Q: The target is the bacterial glycine cleavage system H protein: MAKRPADARYLPTHEWGRLEKDGTVTVGITDFAVDQLNDLTFVDFRKEKGDKIEKGESFGEIESVKAVSDMYCPVSGTVLAVNSDVSANDFEALKKDAFGKGWLLKIKPSNPKELDSAKSLADYEKQLASEAH

The starting binder is a nanobody: QVQLVESGGALVQPGGSLRLSCAASGFTSGIGNGRWYRQAPGKEREWVAGIRSYRNKISYEDSVEGRFTISRDDARNTVYLQMNSLKPEDTAVYYCAANEKRDKPPTEIYWGQGTQVTVSS

Computed backbone of the complex, before any changes:
């Protein structure tokens, strides 16, 4: 069972960002987003290694049989990597380990303090409780 | 009310060609992303091709790339799939799916009823 990390920051749209010890930011979507989407069918990344991205910019779309949703980046910077399994539409790691092996982007942030405007785990879980219905 | 209607499915010999159409009605802002799925008997529905509103980006499943071409005509609210060099393994019900342009995320995907493509000698 995936435990939501307390050292990550969360967007209301169900992305997470974690500042790593080496100064990079890892980005993904939460276990809640994966569960809501359910039958994942396709993902389209709009970014590749070397691309610039701005905070709040969509880095791709993720699709299930019922819906399509943009995925938004919580920080500005330069893309270091895109998860190759996910970009090849292999969703196993995303389903099983959304906060670890299920990562989506790795970013060299231009300003890592941008993460401070995203929700803490506590605030994110408060949002989820209010949206449970 | 939104409705997607596929047409163009037929029986065709191996090596033949077909053009599928998907006409959308009820969208006020037009088609956002269009895509085709297929489902063979006893198999799961699989994604085949997609065309995004973002820069009209096109993607294909590996087994159809080079043989199938997806396109769109926004004036007619229609998505097309040109299928060339058809093989027996392309036999399936083909489904169009699309979301409305400019919808707030998450955006609902609408599905057509499907059109049968059979590749057989």
């Amino acid at each position: 069972m995936a435990k939501r990390p307390a050292d990550a920051r969360y967007l209301p749209t169900h992305e997470w960002g974690r500042l790593e010890k080496d100064g990079t930011v890892t980005v993904g979507i939460t276990d809640f987003a994966v569960d809501q989407l359910n039958d994942l069918t396709f993902v389209d990344f709009r970014k590749e290694k070397g691309d610039k991205i701005e905070k709040g910019e969509s880095f791709g779309e993720i699709e299930s049989v019922k819906a399509v949703s943009d995925m938004y980046c919580p920080v500005s910077g330069t893309v270091l990597a895109v998860n190759s399994d996910v970009s090849a539409n292999d969703f196993e790691a995303l389903k099983k380990d959304a906060f670890g092996k299920g990562w989506l982007l790795k970013i060299k942030p231009s300003n890592p303090k941008e993460l401070d405007s995203a929700k803490s785990l506590a605030d994110y879980e408060k949002q989820l409780a209010s949206e449970a219905h | 009310q939104v409705q997607l209607v596929e047409s163009g499915g037929a029986l065709v010999q191996p090596g033949g060609s077909l053009r599928l159409s998907c006409a959308a009605s009820g969208f006020t802002s037009g088609i956002g992303n269009g895509r085709w799925y297929r489902q063979a008997p006893g198999k799961e529905r699989e994604w085949v091709a997609g065309i995004r509103s973002y820069r009209n980006k096109i993607s294909y499943e590996d087994s159809v790339e080079g043989r199938f071409t997806i396109s769109r005509d926004d004036a007619r609210n229609t998505v097309y799939l040109q299928m060339n060099s058809l093989k027996p393994e392309d036999t399936a019900v083909y489904y169009c799916a699309a979301n409305e342009k400019r919808d707030k995320p998450p955006t609902e995907i609408y599905w057509g009823q499907g059109t049968q493509v059979t590749v057989s000698s």

Where do they meet?

A: Mostly along target strands, where acidic Asp44, Glu61, Glu63 and Asp70 accompany hydrophobic Phe42 and Val68. Numbering is sequential along each chain, with no antibody scheme. All structures and outcomes here are computed, so real binding may differ.

Q: With the starting binder as the reference, is p.Asn33Arg/p.Tyr54Asn an upgrade?

A: No, it's a predicted downgrade. In the reference, binder Asn33 hydrogen-bonds to target Glu61 and binder Tyr54 rests against target Arg46. The variant cannot be placed reliably, and either mutation could be responsible.

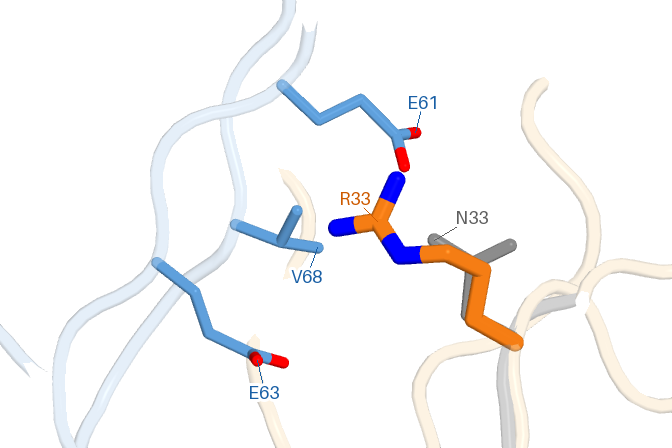
The p.Asn33Arg mutation is overlaid on the reference pose, with the old side chain gray, the new one orange, and target Glu61, Glu63 and Val68 blue. Only one of the repeated predictions is pictured each time, with dashes for its possible hydrogen bonds; the text counts only contacts that most of the models share.

Q: How does p.Arg35Val/p.Ile109Asp compare with the reference?

A: It is predicted to underperform badly. Binder Arg35 forms a salt bridge with target Glu63, which binder Ile109 also touches. The new pose is uncertain, but removing a positive charge and adding a negative one plausibly suits this acidic patch poorly.

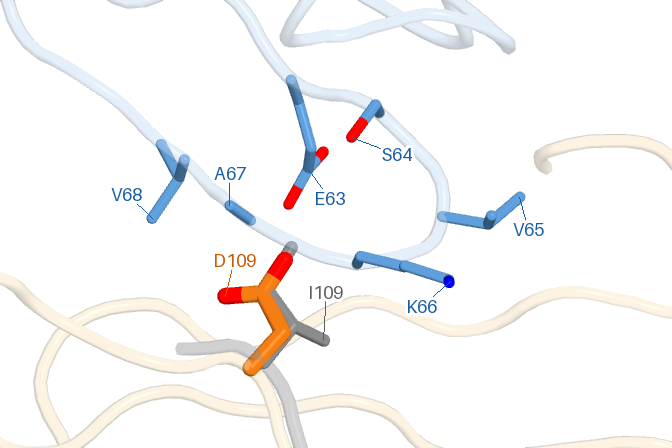
The p.Ile109Asp mutation is overlaid on the reference pose beside target Glu63 through Val68.

Q: Does p.Ile109Asn bind more tightly or more loosely?

A: More loosely, by prediction. In the binder's CDR3, Ile109 lies against target Glu63, Lys66 and Ala67. Polar asparagine may replace that packing poorly, though its contacts are unresolved.

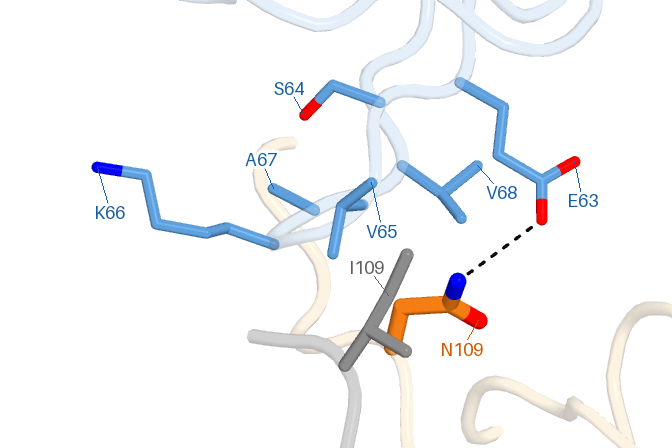
The p.Ile109Asn mutation appears with target Glu63 through Val68.

Q: Would p.Pro105Trp/p.Ile109Tyr help or hurt?

A: It is expected to hurt greatly. Binder Pro105 only grazes target Ser69, Asp70 and Tyr72, whereas binder Ile109 is already packed. A ring might crowd the latter spot, but there is no dependable pose to check.

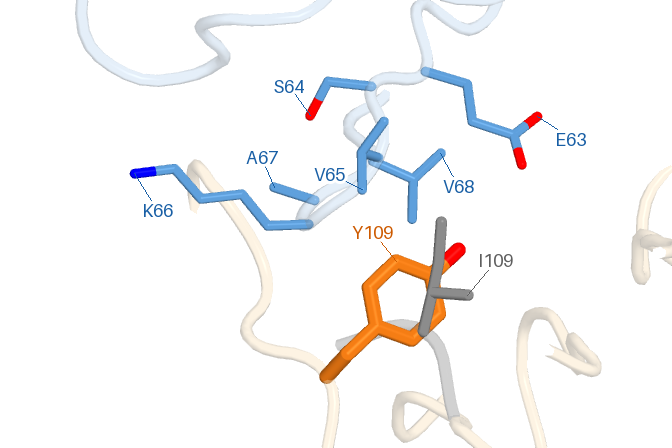
The p.Ile109Tyr mutation appears with target Glu63 through Val68.

Q: True or false: p.Asn99Met makes a weaker binder.

A: True, it is predicted to be much weaker. Binder Asn99 sits against target Val68. The longer methionine may not fit, although its placement is uncertain.

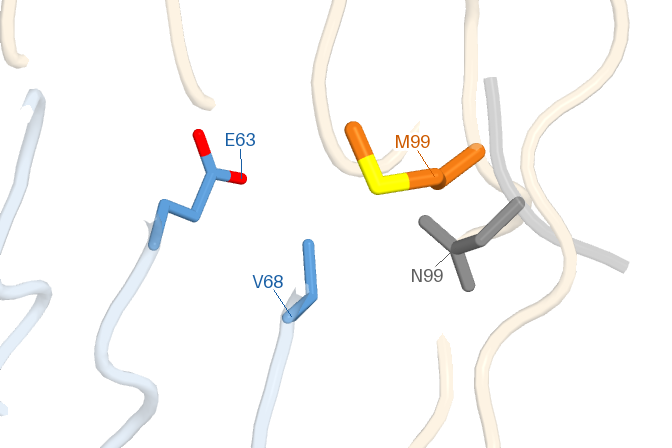
The p.Asn99Met mutation appears with target Glu63 and Val68.

Q: Is p.Asn56Gly enhancing, neutral or detrimental for affinity?

A: Detrimental, as modelled. Binder Asn56, in CDR2, makes no consistent target contact and the variant has no reliable pose, so contacts don't explain this.

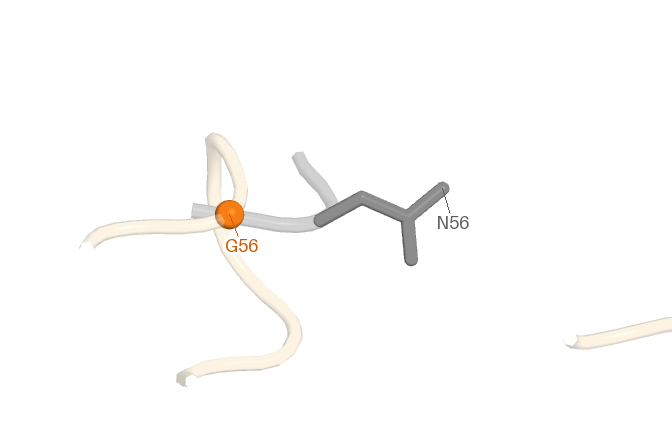
The p.Asn56Gly mutation is shown with no target residue close enough to draw.

Q: Is p.Asn33Arg/p.Lys57Phe an upgrade?

A: No, it's a large predicted downgrade. Binder Lys57 forms a salt bridge with target Asp44 and hydrogen-bonds to the backbone of target Phe45. A phenylalanine side chain can do neither, which may add to any cost of binder Arg33. The new arrangement is uncertain.

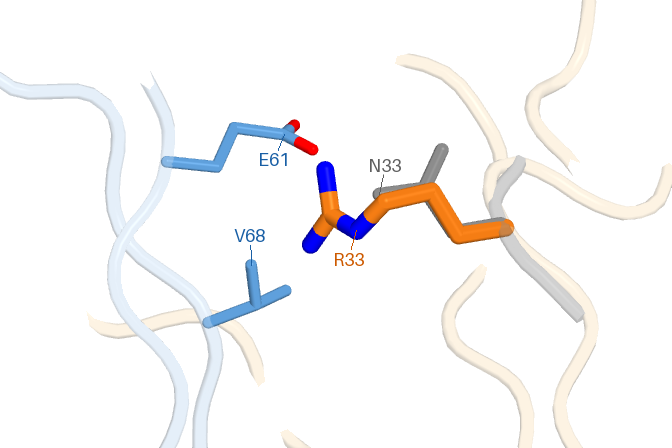
The p.Asn33Arg mutation is overlaid on the reference pose near target Glu61 and Val68.

Q: How does p.Pro106Met compare?

A: It is predicted to outperform the reference by far, and replaces it. Binder Pro106 only brushes the target, while methionine packs against target Leu37, Ala67 and Ser69. Binder Arg102 also gains salt bridges to target Glu61 and Asp70, and binder Pro105 pairs its backbone with that aspartate's. Replacing proline may both add hydrophobic reach and let CDR3 settle.

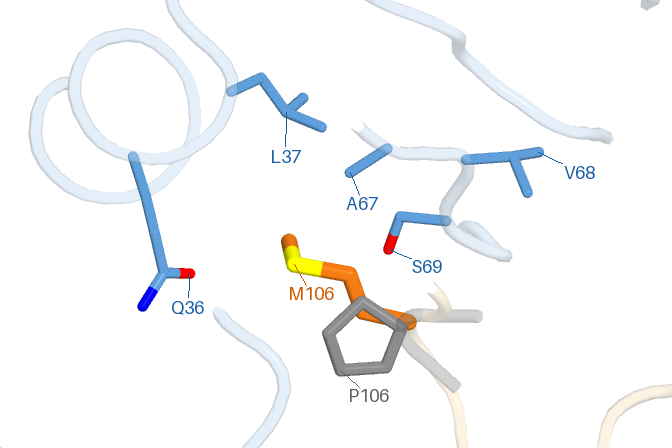
The p.Pro106Met mutation appears with target Leu37, Ala67 and Ser69.

Q: Does p.Pro105Asn tighten or loosen binding?

A: Neither; predicted binding is similar, and the reference stays. Proline lies against target Thr13 and Tyr72, with backbone hydrogen bonds to target Ser69 and Asp70. Asparagine trades these for a backbone bond to target Tyr72, suggesting a tolerant position.

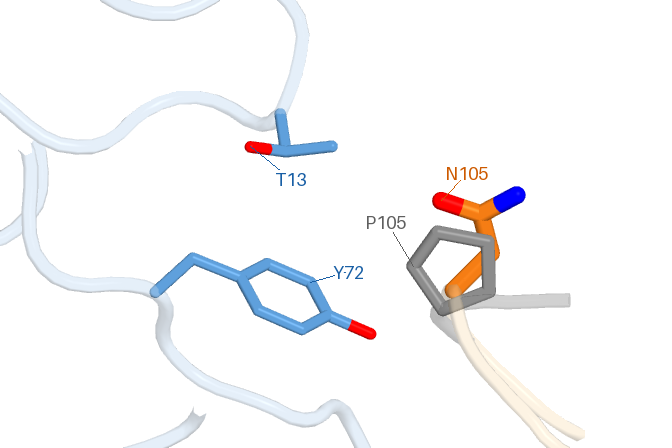
The p.Pro105Asn mutation appears with target Thr13 and Tyr72.

Q: Would p.Arg52Ser/p.Thr107Val help or hurt?

A: Hurt severely, by prediction. Binder Arg52 packs against target Phe42 and forms salt bridges with target Asp44, Glu61 and Glu63; serine scarcely reaches the aspartate. Binder Met106 also loses target Leu37. Binder Val107 keeps the backbone bond to target Val68, so the missing arginine is the likelier cause.

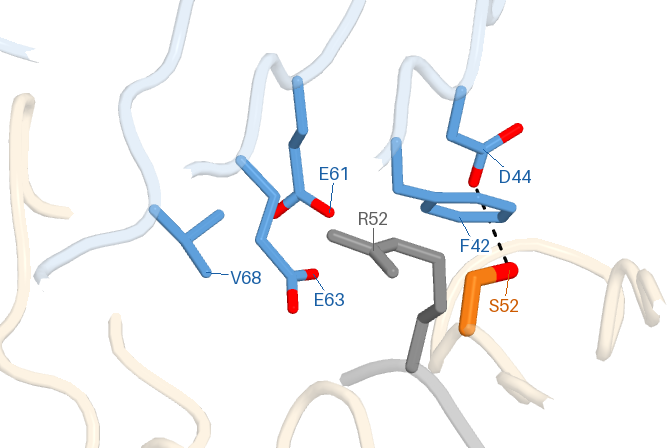
The p.Arg52Ser mutation appears with target Phe42, Asp44, Glu61 and Glu63.

Q: True or false: p.Pro105Trp alone weakens binding.

A: False; predicted binding barely shifts, and the reference stays. Tryptophan keeps proline's contacts with target Thr13 and Ser69, exchanging target Tyr72 and Asp70 for His14. This points to binder Tyr109 as the problem in the earlier paired round, though the background differs.

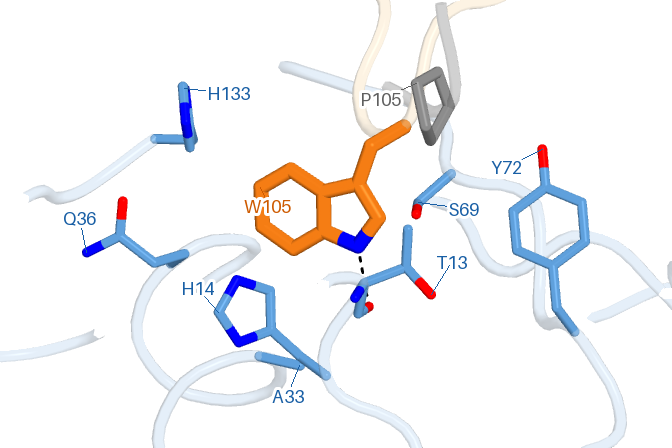
The p.Pro105Trp mutation appears with target Thr13, His14, Ser69 and Tyr72.

Q: How does p.Pro105Gly/p.Met106Trp compare?

A: It is expected to outperform the reference, and takes its place. Binder Gly105 gives up proline's packing, but its backbone hydrogen-bonds to target Asp70 and Tyr72. Binder Trp106 retains target Ala67 and Ser69 while losing Leu37. Flexibility beside a broad ring may help, but neither mutation can be credited alone.

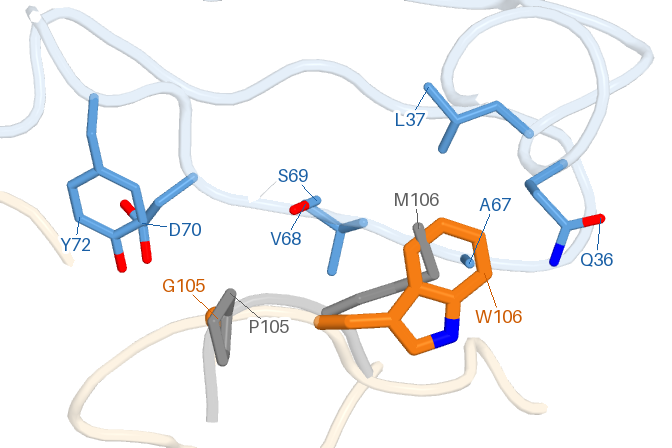
The p.Pro105Gly/p.Met106Trp pair appears with target Leu37, Ala67, Ser69, Asp70 and Tyr72.

Q: What is the effect of p.Ile109Val: enhancing, neutral or detrimental?

A: Detrimental, by prediction. Valine keeps the backbone bond to target Lys66 and the packing against target Lys66 and Ala67, but no longer reaches target Val68. Isoleucine's extra carbon appears to matter.

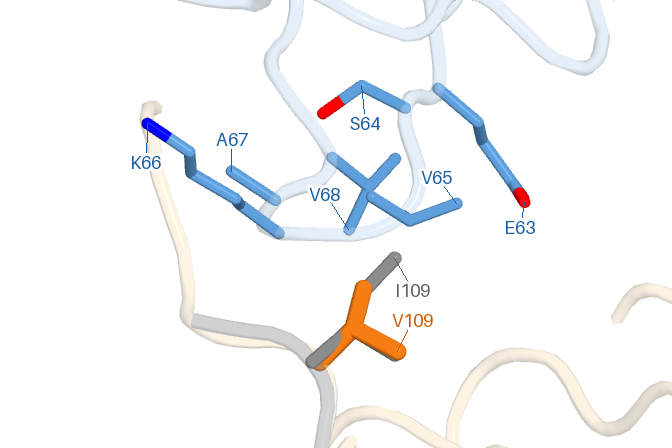
The p.Ile109Val mutation appears with target Lys66, Ala67 and Val68.

Q: Is p.Lys104Gly/p.Thr107Gly an upgrade?

A: Yes, it's a predicted upgrade and becomes the reference. Before and after, binder position 104 skims target Asp70 and Tyr72, and binder position 107 pairs its backbone with target Val68. These contacts don't explain the gain; the glycines might ease the loop's shape.

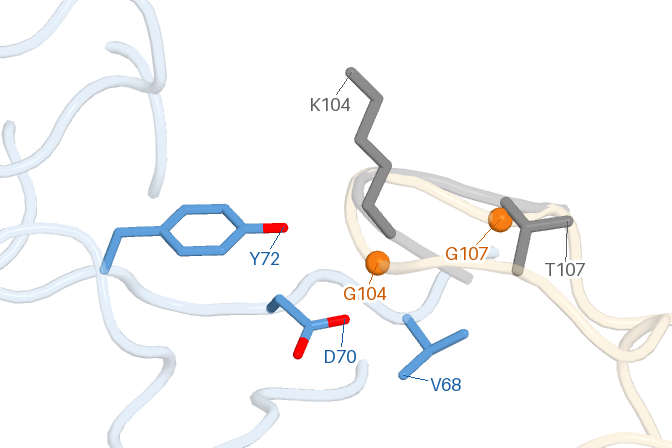
The p.Lys104Gly/p.Thr107Gly pair appears with target Val68, Asp70 and Tyr72.

Q: Does p.Trp106Leu/p.Ile109Phe bind more tightly or more loosely?

A: Far more loosely, as modelled. Binder position 106 shifts from target Ala67 to Ser69, while binder Phe109 trades packing against target Lys66 and Val68 for Glu63. Binder Arg52 loses its salt bridges to target Glu61 and Glu63, and binder Arg102 nears the like-charged target Arg46. New contacts, including binder Arg55 with target Glu48, apparently cannot compensate.

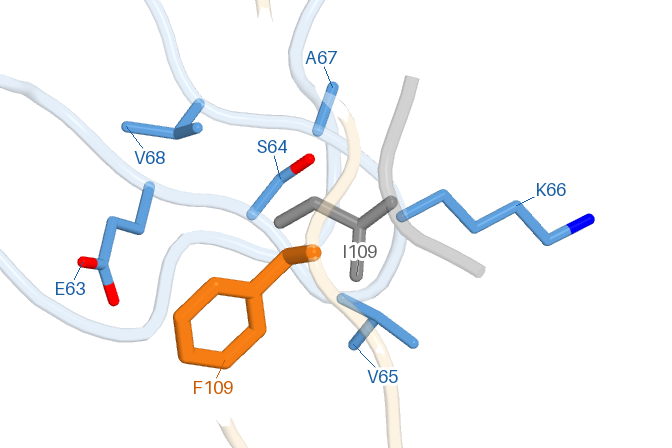
The p.Ile109Phe mutation appears with target Glu63 through Val68.

Q: Would p.Tyr54Phe/p.Gly107Ala help or hurt?

A: Neither, really, by prediction, so the reference stays. Binder Phe54 still rests against target Arg46, and binder Ala107 keeps the backbone bond to target Val68, although binder Arg102 loses contact with that valine. The tyrosine hydroxyl seems dispensable.

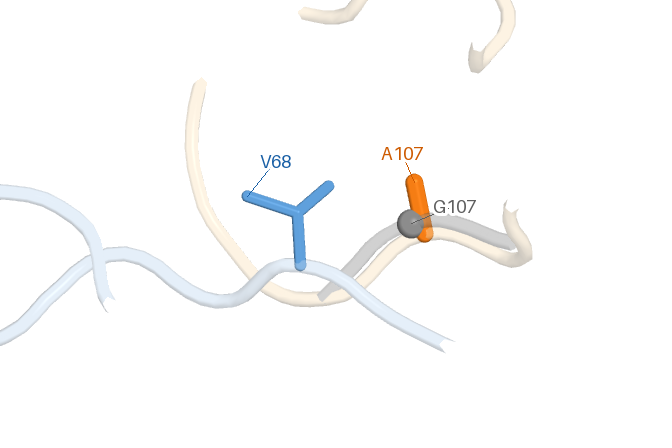
The p.Gly107Ala mutation appears with target Val68.

Q: True or false: p.Tyr54His/p.Asn99Val weakens binding.

A: True, predicted binding falls sharply. Binder Val99 still touches target Val68, but binder His54 lets go of target Arg46. Binder Lys57 also loses its salt bridge to target Asp44, and binder Arg52 its packing against target Glu61. CDR2 seems unsettled, though either mutation could be the cause.

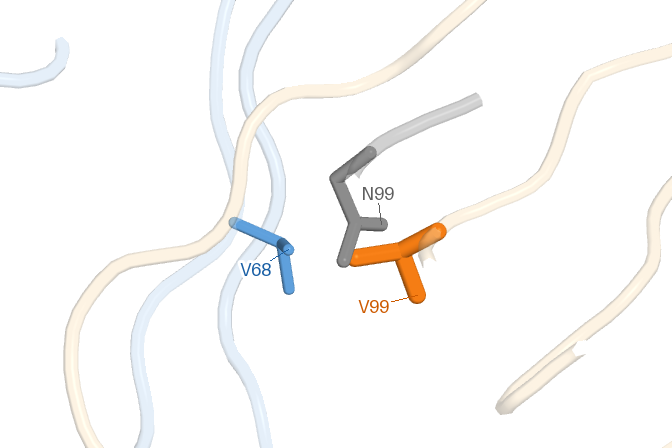
The p.Asn99Val mutation appears with target Val68.

Q: How would you classify p.Arg52Gly/p.Arg102Phe?

A: Strongly detrimental to predicted affinity. Between them, these binder arginines form salt bridges with target Asp44, Glu61, Glu63 and Asp70, while their replacements hardly touch the target. The bridge from binder Lys57 to target Asp44 goes too. Lost charge pairing is the likely cause.

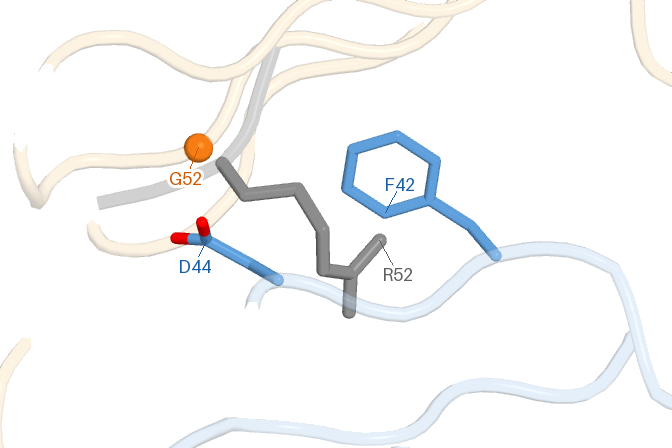
The p.Arg52Gly mutation appears with target Phe42 and Asp44, with the old binder overlaid on the new pose.

Q: Which design is best overall?

A: The one carrying p.Lys104Gly/p.Pro105Gly/p.Pro106Trp/p.Thr107Gly relative to the start. Its interface is confidently modelled, and its predicted binding is far better than the start's. Its sequence is: QVQLVESGGALVQPGGSLRLSCAASGFTSGIGNGRWYRQAPGKEREWVAGIRSYRNKISYEDSVEGRFTISRDDARNTVYLQMNSLKPEDTAVYYCAANEKRDGGWGEIYWGQGTQVTVSS

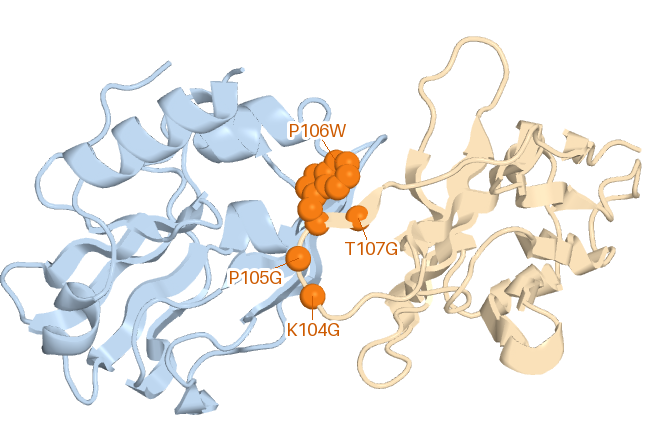
The whole complex shows the target in pale blue and the binder in pale orange, with side chains that differ from the start as orange spheres.

Q: What does this target want from a binder?

A: The predictions favor positive side chains facing its acidic strands: binder Arg35, Arg52, Lys57 and Arg102. Aromatic packing accompanies them, with binder Tyr37, Trp47 and Trp111 against target Thr41, Phe42 and Val65 respectively, and tyrosine or phenylalanine at binder position 54 against target Arg46.

They also favor a CDR3 backbone that hydrogen-bonds along target Lys66, Val68 and Asp70. That binder loop does best with isoleucine at 109, asparagine at 99, and a large hydrophobic residue at 106 among glycines, although 105 tolerates varied side chains. The predictions argue against removing the salt bridges, putting methionine at 99 or glycine at 56, and making 109 shorter or polar. Aromatics at 109 and arginine at 33 also look unfavorable, though that evidence comes only from paired mutations.